Client: Which surface of low molecular weight phosphotyrosine protein phosphatase does this antibody Fv cover?

The bacterial target: MNILFICSRNQWRSPTAEQIWRNHATWSVSSAGTSRNAKRRVTAEHIRWADIIFVMEQKHKSRLIADFTRLLDYKPIHVLEIPDEYQYMDPELILILKESVPDIVTLTI

The starting Fv: VH: EVQLVQSGAEVKKPGSSVKVSCKASGYTFDEYFMHWVRQAPGQGLEWIGEIYPEDGHAKYNQKFKDRATLTVDKSTSTAYMELSSLRSEDTAVYYCARFISRLPLSGFGVWGQGTLVTVSS VL: DIQMTQSPSSVSASVGDRVTITCKASQSVYKYRAWYQQKPGKSPKLLIYKANNLASGVPSRFSDSGSGTDFTLTISSLQPEDFATYFCQQLYRSPKTFGGGTKVEIK

This is the structural model for those sequences.
């Protein structure tokens, strides 16, 4: 299962999600950002690689659809509703991610 | 039974400090964020900050960041809020509160009984 | 900071009345909002969290409706124990701001 995590700048929220599951037994995880100033900017290659996409906010989903419309056909995109308020590995962010992501992945399989 | 029991009322002079304790029981102290909220007499509620007891990481309302200090003692399951440079407008009931679940952003389901801090000359 | 504007500041009502209390947030807080009841001399009591979750032991006459910026607490049929002050709160961003409160009084 290839899982892509998306936020704006790929500094805090999406890299935290990648770090949580980087050693998962059956998941391959990556992260990217929608901003041109992102640490790792999302590309068509990321979209093709992903089986499931998690975005932090609705604006990220809207940006992906605007930039990659046809590549997103039949690709699950889930909006986690996680505010731009957390630094890397914030314990509050970790708890939110661990309580929501695994259940969604299980339901998608 | 989940409980938060706070230290007793205090009368303080302007310019001094107060340290309010909040002893938790009936749950795993390290797994839940502890929050602090105050209420001036006859007024609304004001969030002061939060602390995660597992690692002691604290976040503050910017209004209080230079005067408030949140700490925990994991061995006694006790949280502390210290407010320095007290003013008369700091007169309030101070509450500790915990989320209803371990999930953040879920609402304060457990409250201490409140600690009245009176600041007068 | 997200400003929480709560209205009305007070309401006089009779037992059996439908009471509505409105909060406006200065930006969307999505579902990350809560409602509290407070009686004089007591700590606040959680009624509703994450928009549509009733806290344990809270009667179904309490409900939340609306959007991430404009939302309402409804008490469908006011009971004698419901005379209290009510507060909304957003938990989406720090500081976790509260509305100014609404006192529900006996008419």
């Amino acid at each position: 299962m290839n899982i892509l995590f998306i936020c704006s700048r790929n500094q805090w929220r999406s890299p935290t999600a990648e770090q949580i599951w980087r050693n998962h037994a059956t998941w391959s995880v990556s992260s990217a950002g929608t901003s041109r100033n992102a640490k790792r900017r999302v590309t068509a290659e990321h979209i093709r690689w992903a089986d499931i996409i998690f975005v932090m906010e609705q604006k990220h989903k809207s940006r992906l659809i605007a930039d990659f419309t046809r590549l997103l056909d039949y690709k699950p995109i889930h909006v986690l509703e996680i505010p731009d308020e957390y630094q890397y590995m914030d314990p509050e962010l970790i708890l939110i991610l661990k309580e929501s992501v695994p259940d969604i992945v299980t339901l998608t399989i | 039974e989940v409980q938060l029991v706070q230290s007793g009322a205090e009368v303080k002079k302007p310019g001094s400090s107060v340290k309010v304790s909040c002893k938790a029981s009936g749950y795993t102290f390290d797994e839940y964020f502890m929050h602090w909220v105050r209420q001036a007499p006859g007024q609304g509620l004001e969030w002061i900050g939060e602390i995660y007891p597992e690692d002691g990481h604290a976040k503050y309302n910017q209004k209080f960041k230079d005067r408030a200090t949140l700490t925990v003692d994991k061995s006694t399951s006790t949280a502390y809020m210290e407010l320095s440079s007290l003013r008369s407008e700091d007169t309030a009931v101070y509450y500790c509160a915990r989320f209803i679940s371990r999930l953040p952003l879920s609402g304060f389901g457990v409250w201490g009984q409140g600690t009245l801090v009176t600041v007068s000359s | 900071d997200i400003q929480m504007t709560q209205s009305p500041s007070s309401v006089s009502a009779s037992v059996g009345d439908r009471v509505t209390i409105t909060c406006k947030a200065s930006q969307s807080v999505y579902k990350y909002r809560a409602w509290y009841q407070q009686k004089p001399g007591k700590s606040p009591k959680l009624l509703i969290y994450k928009a549509n979750n009733l806290a344990s032991g809270v009667p179904s006459r309490f409900s939340d409706s609306g959007s991430g910026t404009d939302f309402t607490l409804t008490i469908s049929s006011l009971q004698p124990e419901d005379f209290a002050t009510y507060f909304c709160q957003q938990l989406y961003r720090s500081p976790k701001t509260f509305g100014g409160g609404t006192k529900v009084e006996i008419k």

Consultant: An acidic loop including Glu81, Pro83, Glu85 and Asp90, and the helix beyond it, which presents Pro91, Glu92, Leu95, Ile96 and Glu99. Target residues have no prefix, while H: and L: mark the heavy and light chains, each numbered sequentially. All structures and effects on binding here are computed, not measured. Each design is made from and compared with the incumbent, the best so far.

Client: L:Arg93 rests against Pro83 and Glu85 and hydrogen-bonds to the Asp84 backbone. What does L:Arg93Gln do?

Consultant: It is predicted to impair binding. No reliable placement emerges, so the cause is uncertain.

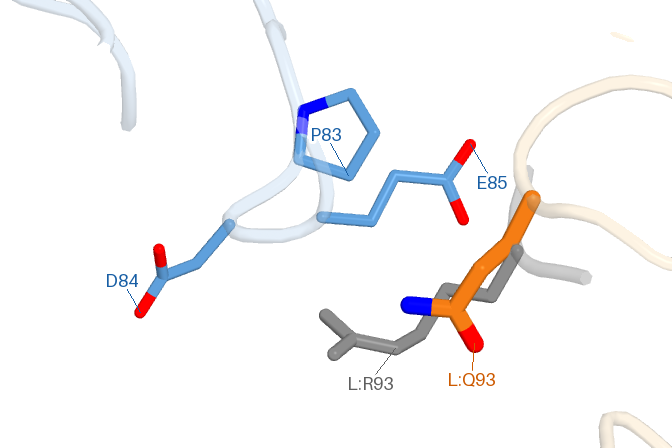
L:Arg93Gln beside Pro83, Asp84 and Glu85, with the old side chain gray, the new one orange and target residues blue. Each close-up shows one of several predicted models, with close polar atoms joined by dashes; the discussion ignores those that don't recur across predictions.

Client: In CDR-H3, H:Leu103 touches Glu99. What about H:Leu103Tyr?

Consultant: This design is far superior by the score and becomes the incumbent. Tyrosine reaches Leu95 as well as Glu99, and L:Lys50 gains a salt bridge to Glu99. The ring probably helps by spanning neighboring turns of the helix.

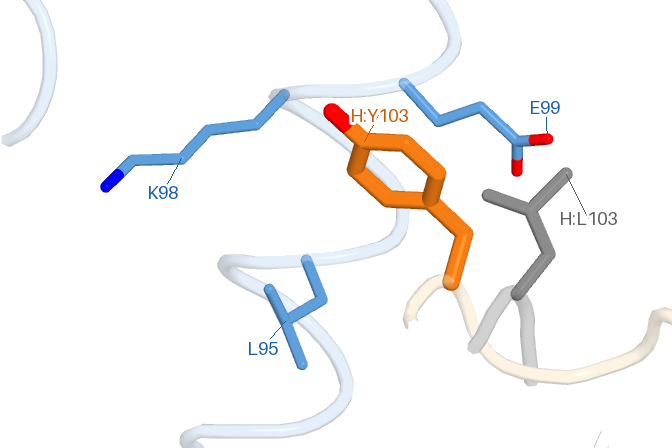
H:Leu103Tyr beside Leu95, Lys98 and Glu99.

Client: And H:Tyr103Val, replacing that ring on Leu95 and Glu99?

Consultant: The swap is predicted to be deleterious. Valine touches only Glu99, and the L:Lys50 salt bridge disappears. It seems too short to reach Leu95.

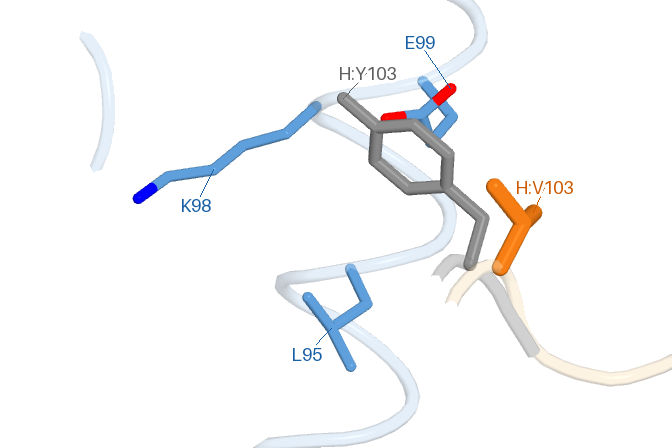
H:Tyr103Val with Leu95, Lys98 and Glu99.

Client: L:Arg93 now lies against Pro83 and Glu85, forming a salt bridge with the latter. How does L:Arg93Gly fare?

Consultant: It is far inferior by the score. Glycine only grazes Glu85, although H:His57 picks up Pro91. This incumbent apparently depends on the arginine's hold on the loop.

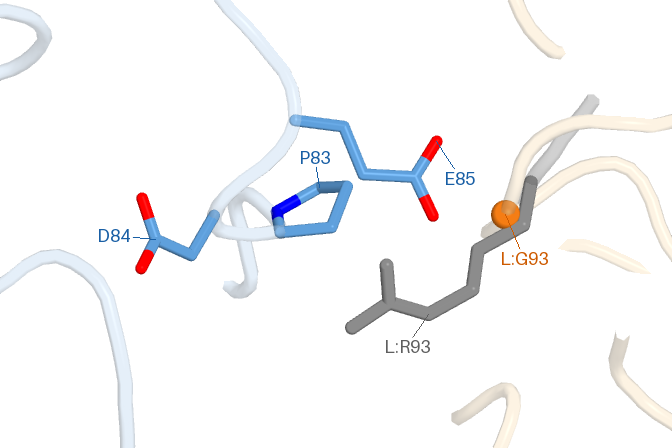
L:Arg93Gly near Pro83, Asp84 and Glu85.

Client: Its CDR-L3 neighbor L:Tyr92 sits on Pro83. What happens with L:Tyr92Trp?

Consultant: It is predicted to impair binding greatly. Yet tryptophan touches Glu81, Ile82 and Pro83, while L:Tyr32 and L:Arg93 gain hydrogen bonds to the backbones of Glu81 and Asp84, respectively. These contacts don't explain the result.

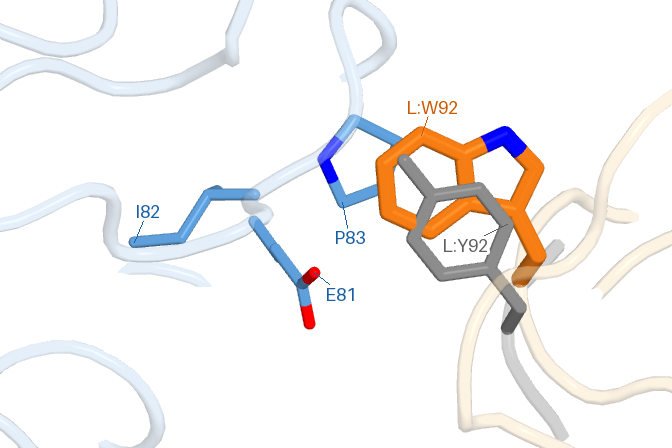
L:Tyr92Trp beside Glu81, Ile82 and Pro83.

Client: What if the tyrosine on Leu95 and Glu99 is enlarged, with H:Tyr103Trp?

Consultant: By the score, that design is inferior. Tryptophan keeps both contacts and adds Lys98, and H:His57 meets Pro91. The larger ring may fit less comfortably, though the contacts show no obvious penalty.

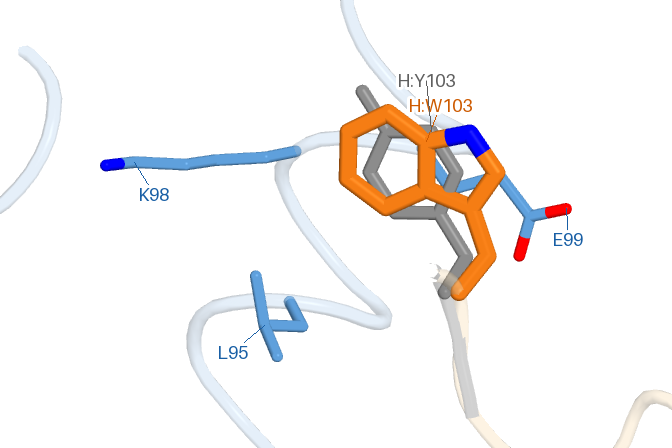
H:Tyr103Trp alongside Leu95, Lys98 and Glu99.

Client: And H:Tyr103Asn, putting a small amide where the ring meets Leu95 and Glu99?

Consultant: Here it is predicted to be deleterious. Asparagine retains only Glu99, and the L:Lys50 salt bridge goes, while H:His57 gains Pro91. Reduced coverage of the helix plausibly matters in this incumbent.

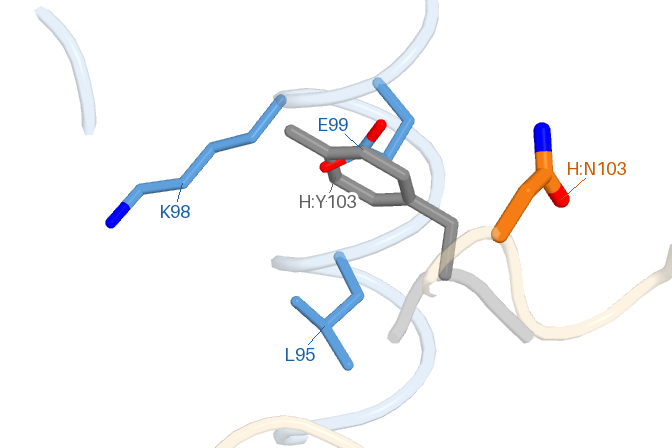
H:Tyr103Asn with Leu95, Lys98 and Glu99.

Client: In CDR-L1, L:Tyr30 leans on Glu81. What does L:Tyr30Phe give?

Consultant: It is predicted to improve binding and is carried forward. Phenylalanine still touches Glu81, and H:His57 gains Pro91, though that contact also appears in inferior designs. Perhaps shedding the hydroxyl makes the ring cheaper to bury, but the contacts leave this open.

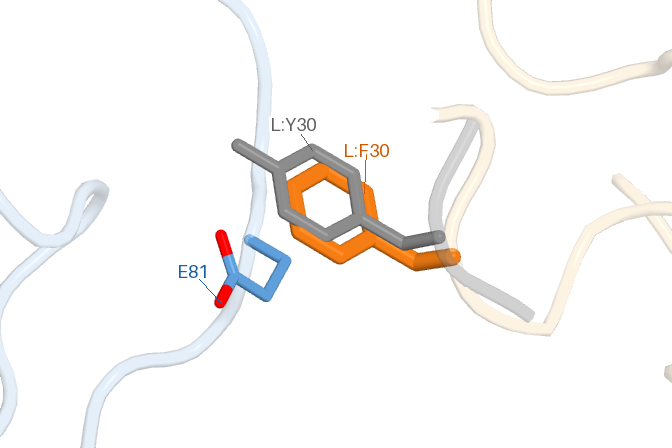
L:Tyr30Phe next to Glu81.

Client: H:Phe33, in CDR-H1, covers Pro91, Glu92 and Leu95. How about H:Phe33Arg?

Consultant: That design is far inferior by the score. Its binding geometry is too uncertain to assign contacts. A charged group probably suits the nonpolar Pro91 and Leu95 poorly, even with Glu92 nearby.

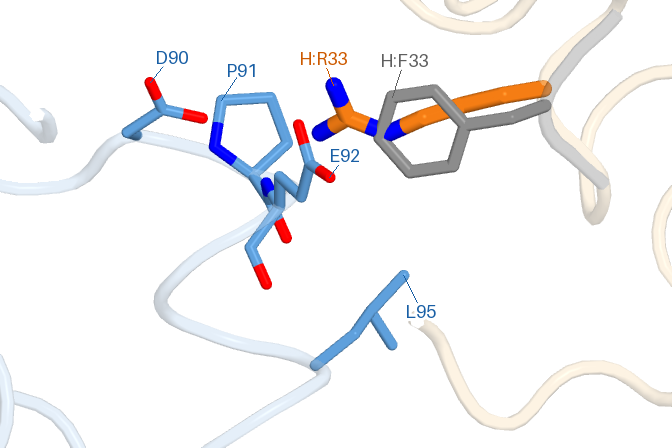
H:Phe33Arg laid onto the earlier design's pose, with Asp90, Pro91, Glu92 and Leu95.

Client: Back in CDR-H3, H:Leu105 contacts Ile96. What comes of H:Leu105Arg?

Consultant: The swap is predicted to be beneficial and joins the incumbent. Arginine keeps Ile96 and hydrogen-bonds to the Glu81 backbone, while L:Tyr32 gains a hydrogen bond to Glu81. Its hydrocarbon stem likely stands in for leucine while its polar tip reaches the loop.

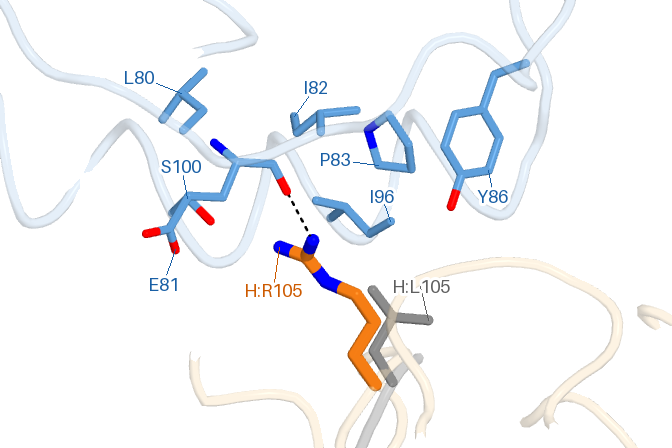
H:Leu105Arg among Glu81, Ile96 and neighboring target residues.

Client: What about H:Tyr103Arg, where tyrosine spans Leu95 and Glu99?

Consultant: It is predicted to impair binding. Arginine touches Glu99 without forming a salt bridge and loses Leu95. An opposite charge nearby is apparently no substitute for the ring.

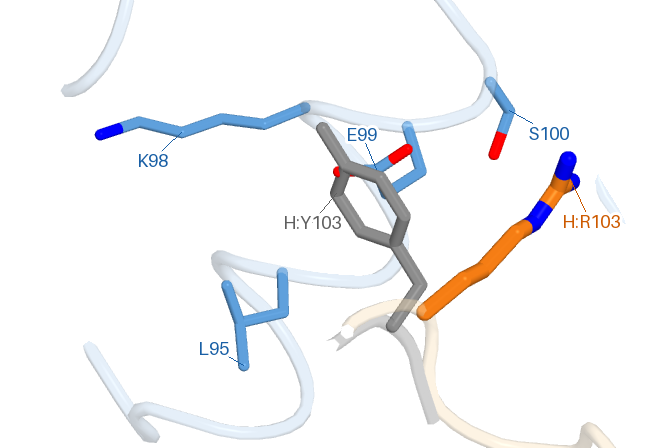
H:Tyr103Arg near Leu95, Lys98, Glu99 and Ser100.

Client: With tyrosine still on Leu95 and Glu99, how does H:Tyr103Asn fare in this incumbent?

Consultant: This time it is predicted to be neutral, and tyrosine stays. Asparagine again keeps only Glu99 and the L:Lys50 salt bridge is lost, but H:Arg105 gains a hydrogen bond to the Leu80 backbone. That bond, impossible for the earlier leucine side chain, may compensate.

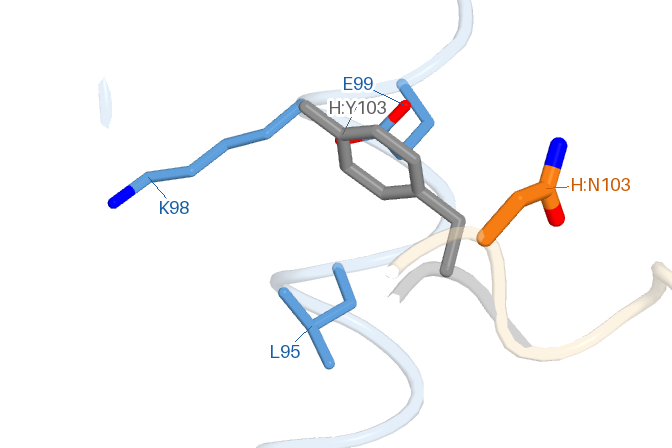
H:Tyr103Asn beside Leu95, Lys98 and Glu99.

Client: H:Glu50, in CDR-H2, sits near the similarly charged Glu92. What does H:Glu50Arg do?

Consultant: The design is about level by the score and is not adopted. Arginine forms salt bridges with Asp90 and Glu92, and L:Ser94 gains a hydrogen bond to Glu85. However, H:Lys59 trades Glu92 for Glu85, and L:Arg93 loses its Glu85 bridge. The gains and losses seem to cancel.

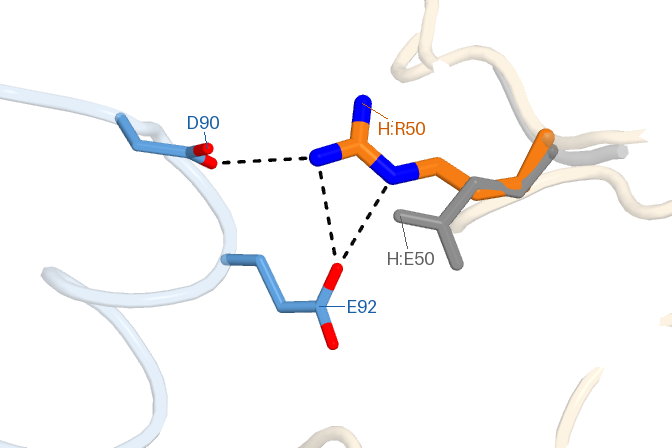
H:Glu50Arg with Asp90 and Glu92.

Client: And H:Tyr103Phe, removing the hydroxyl from the ring on Leu95 and Glu99?

Consultant: Predicted binding is essentially unchanged, so the incumbent stands. Phenylalanine keeps both contacts and adds Lys98, suggesting that the hydroxyl contributes little.

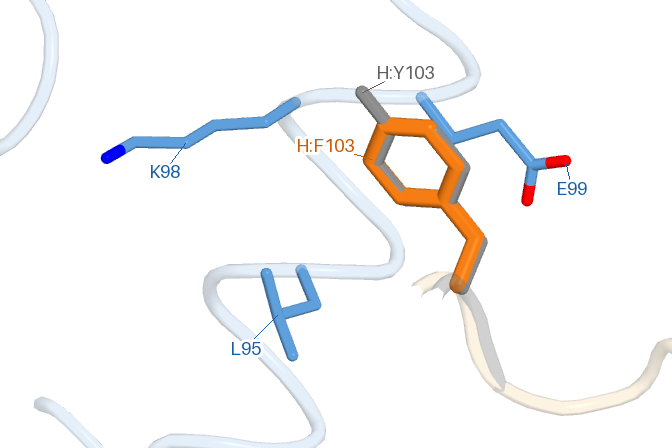
H:Tyr103Phe alongside Leu95, Lys98 and Glu99.

Client: H:Arg102, in CDR-H3, just brushes Leu95. What about H:Arg102Ile?

Consultant: The swap is predicted to be neutral and is left out. Isoleucine likewise hardly reaches Leu95, and L:Tyr32 loses its hydrogen bond to Glu81. The position is probably too peripheral to matter much.

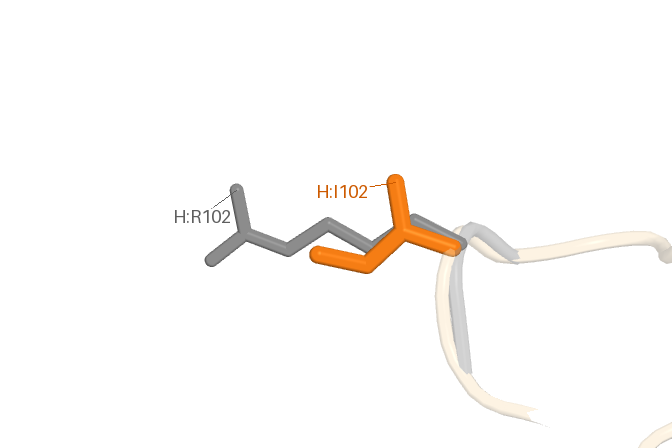
H:Arg102Ile, with no target residue close enough to draw.

Client: H:Pro104 nestles against Glu92, Leu95 and Ile96. How does H:Pro104Trp compare?

Consultant: It is inferior by the score. Tryptophan keeps those contacts and hydrogen-bonds to Glu92, but H:Tyr103 loses Leu95. Added bulk, or the loss of proline's rigidity, may displace the neighboring ring.

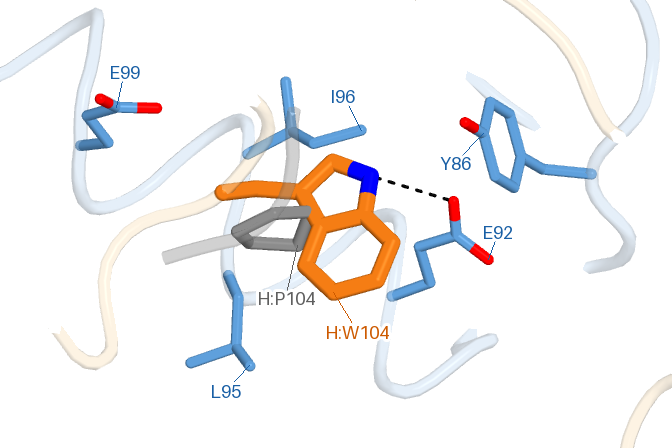
H:Pro104Trp among Tyr86, Glu92, Leu95, Ile96 and Glu99.

Client: L:Arg93 currently touches Pro83 and forms a salt bridge with Glu85. What does L:Arg93Gly do here?

Consultant: It is now predicted to be neutral, and arginine is retained. Glycine again scarcely meets Glu85, so its own contacts don't explain the difference from the earlier large penalty. Possibly L:Phe30 and H:Arg105, both added since, secure the loop enough at Glu81.

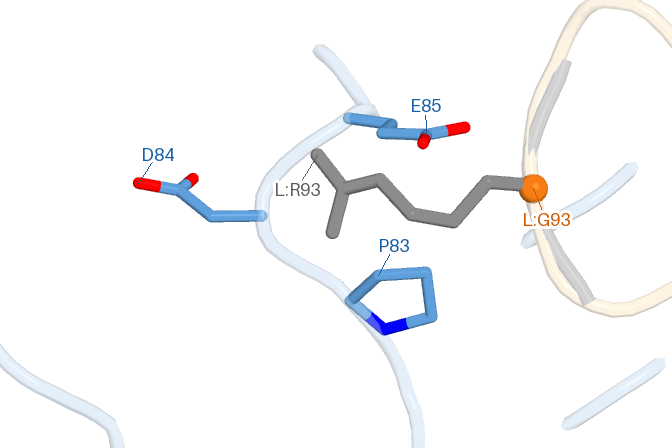
L:Arg93Gly beside Pro83, Asp84 and Glu85.

Client: Which design is best overall?

Consultant: The one carrying H:Leu103Tyr/H:Leu105Arg/L:Tyr30Phe. It is far superior to the start by the score, and its interface is confidently modelled.

Its sequence: VH: EVQLVQSGAEVKKPGSSVKVSCKASGYTFDEYFMHWVRQAPGQGLEWIGEIYPEDGHAKYNQKFKDRATLTVDKSTSTAYMELSSLRSEDTAVYYCARFISRYPRSGFGVWGQGTLVTVSS VL: DIQMTQSPSSVSASVGDRVTITCKASQSVFKYRAWYQQKPGKSPKLLIYKANNLASGVPSRFSDSGSGTDFTLTISSLQPEDFATYFCQQLYRSPKTFGGGTKVEIK

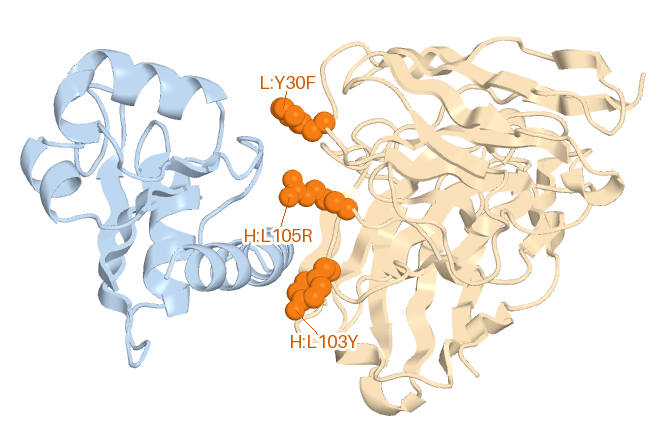
The whole final complex, target pale blue and binder pale orange, with H:Tyr103, H:Arg105 and L:Phe30 side chains as orange spheres.

Client: So what does this target want from a binder?

Consultant: On the helix, the predictions favor nonpolar packing around Pro91, Leu95 and Ile96. That means keeping H:Phe33 and the compact H:Pro104, with tyrosine or phenylalanine at H:103 spanning Leu95 and Glu99. H:Tyr52 and H:His57 also cover this patch, though no swap tests them.

Toward the loop, they favor arginine at H:105, linking Ile96 to the Glu81 backbone, with phenylalanine at L:30 and tyrosine at L:92. H:Lys59, L:Lys50, L:Arg93 and L:Lys96 pair with the surrounding acids. Arginine is the safest choice at L:93, although its importance depends on the rest of the design.

They disfavor tryptophan at L:92, H:103 and H:104 despite its added contacts, arginine in place of the rings at H:33 and H:103, and valine at H:103, where asparagine is tolerated only in some settings. Acidic as this surface is, added positive charge is predicted to help only where it also preserves the existing contacts.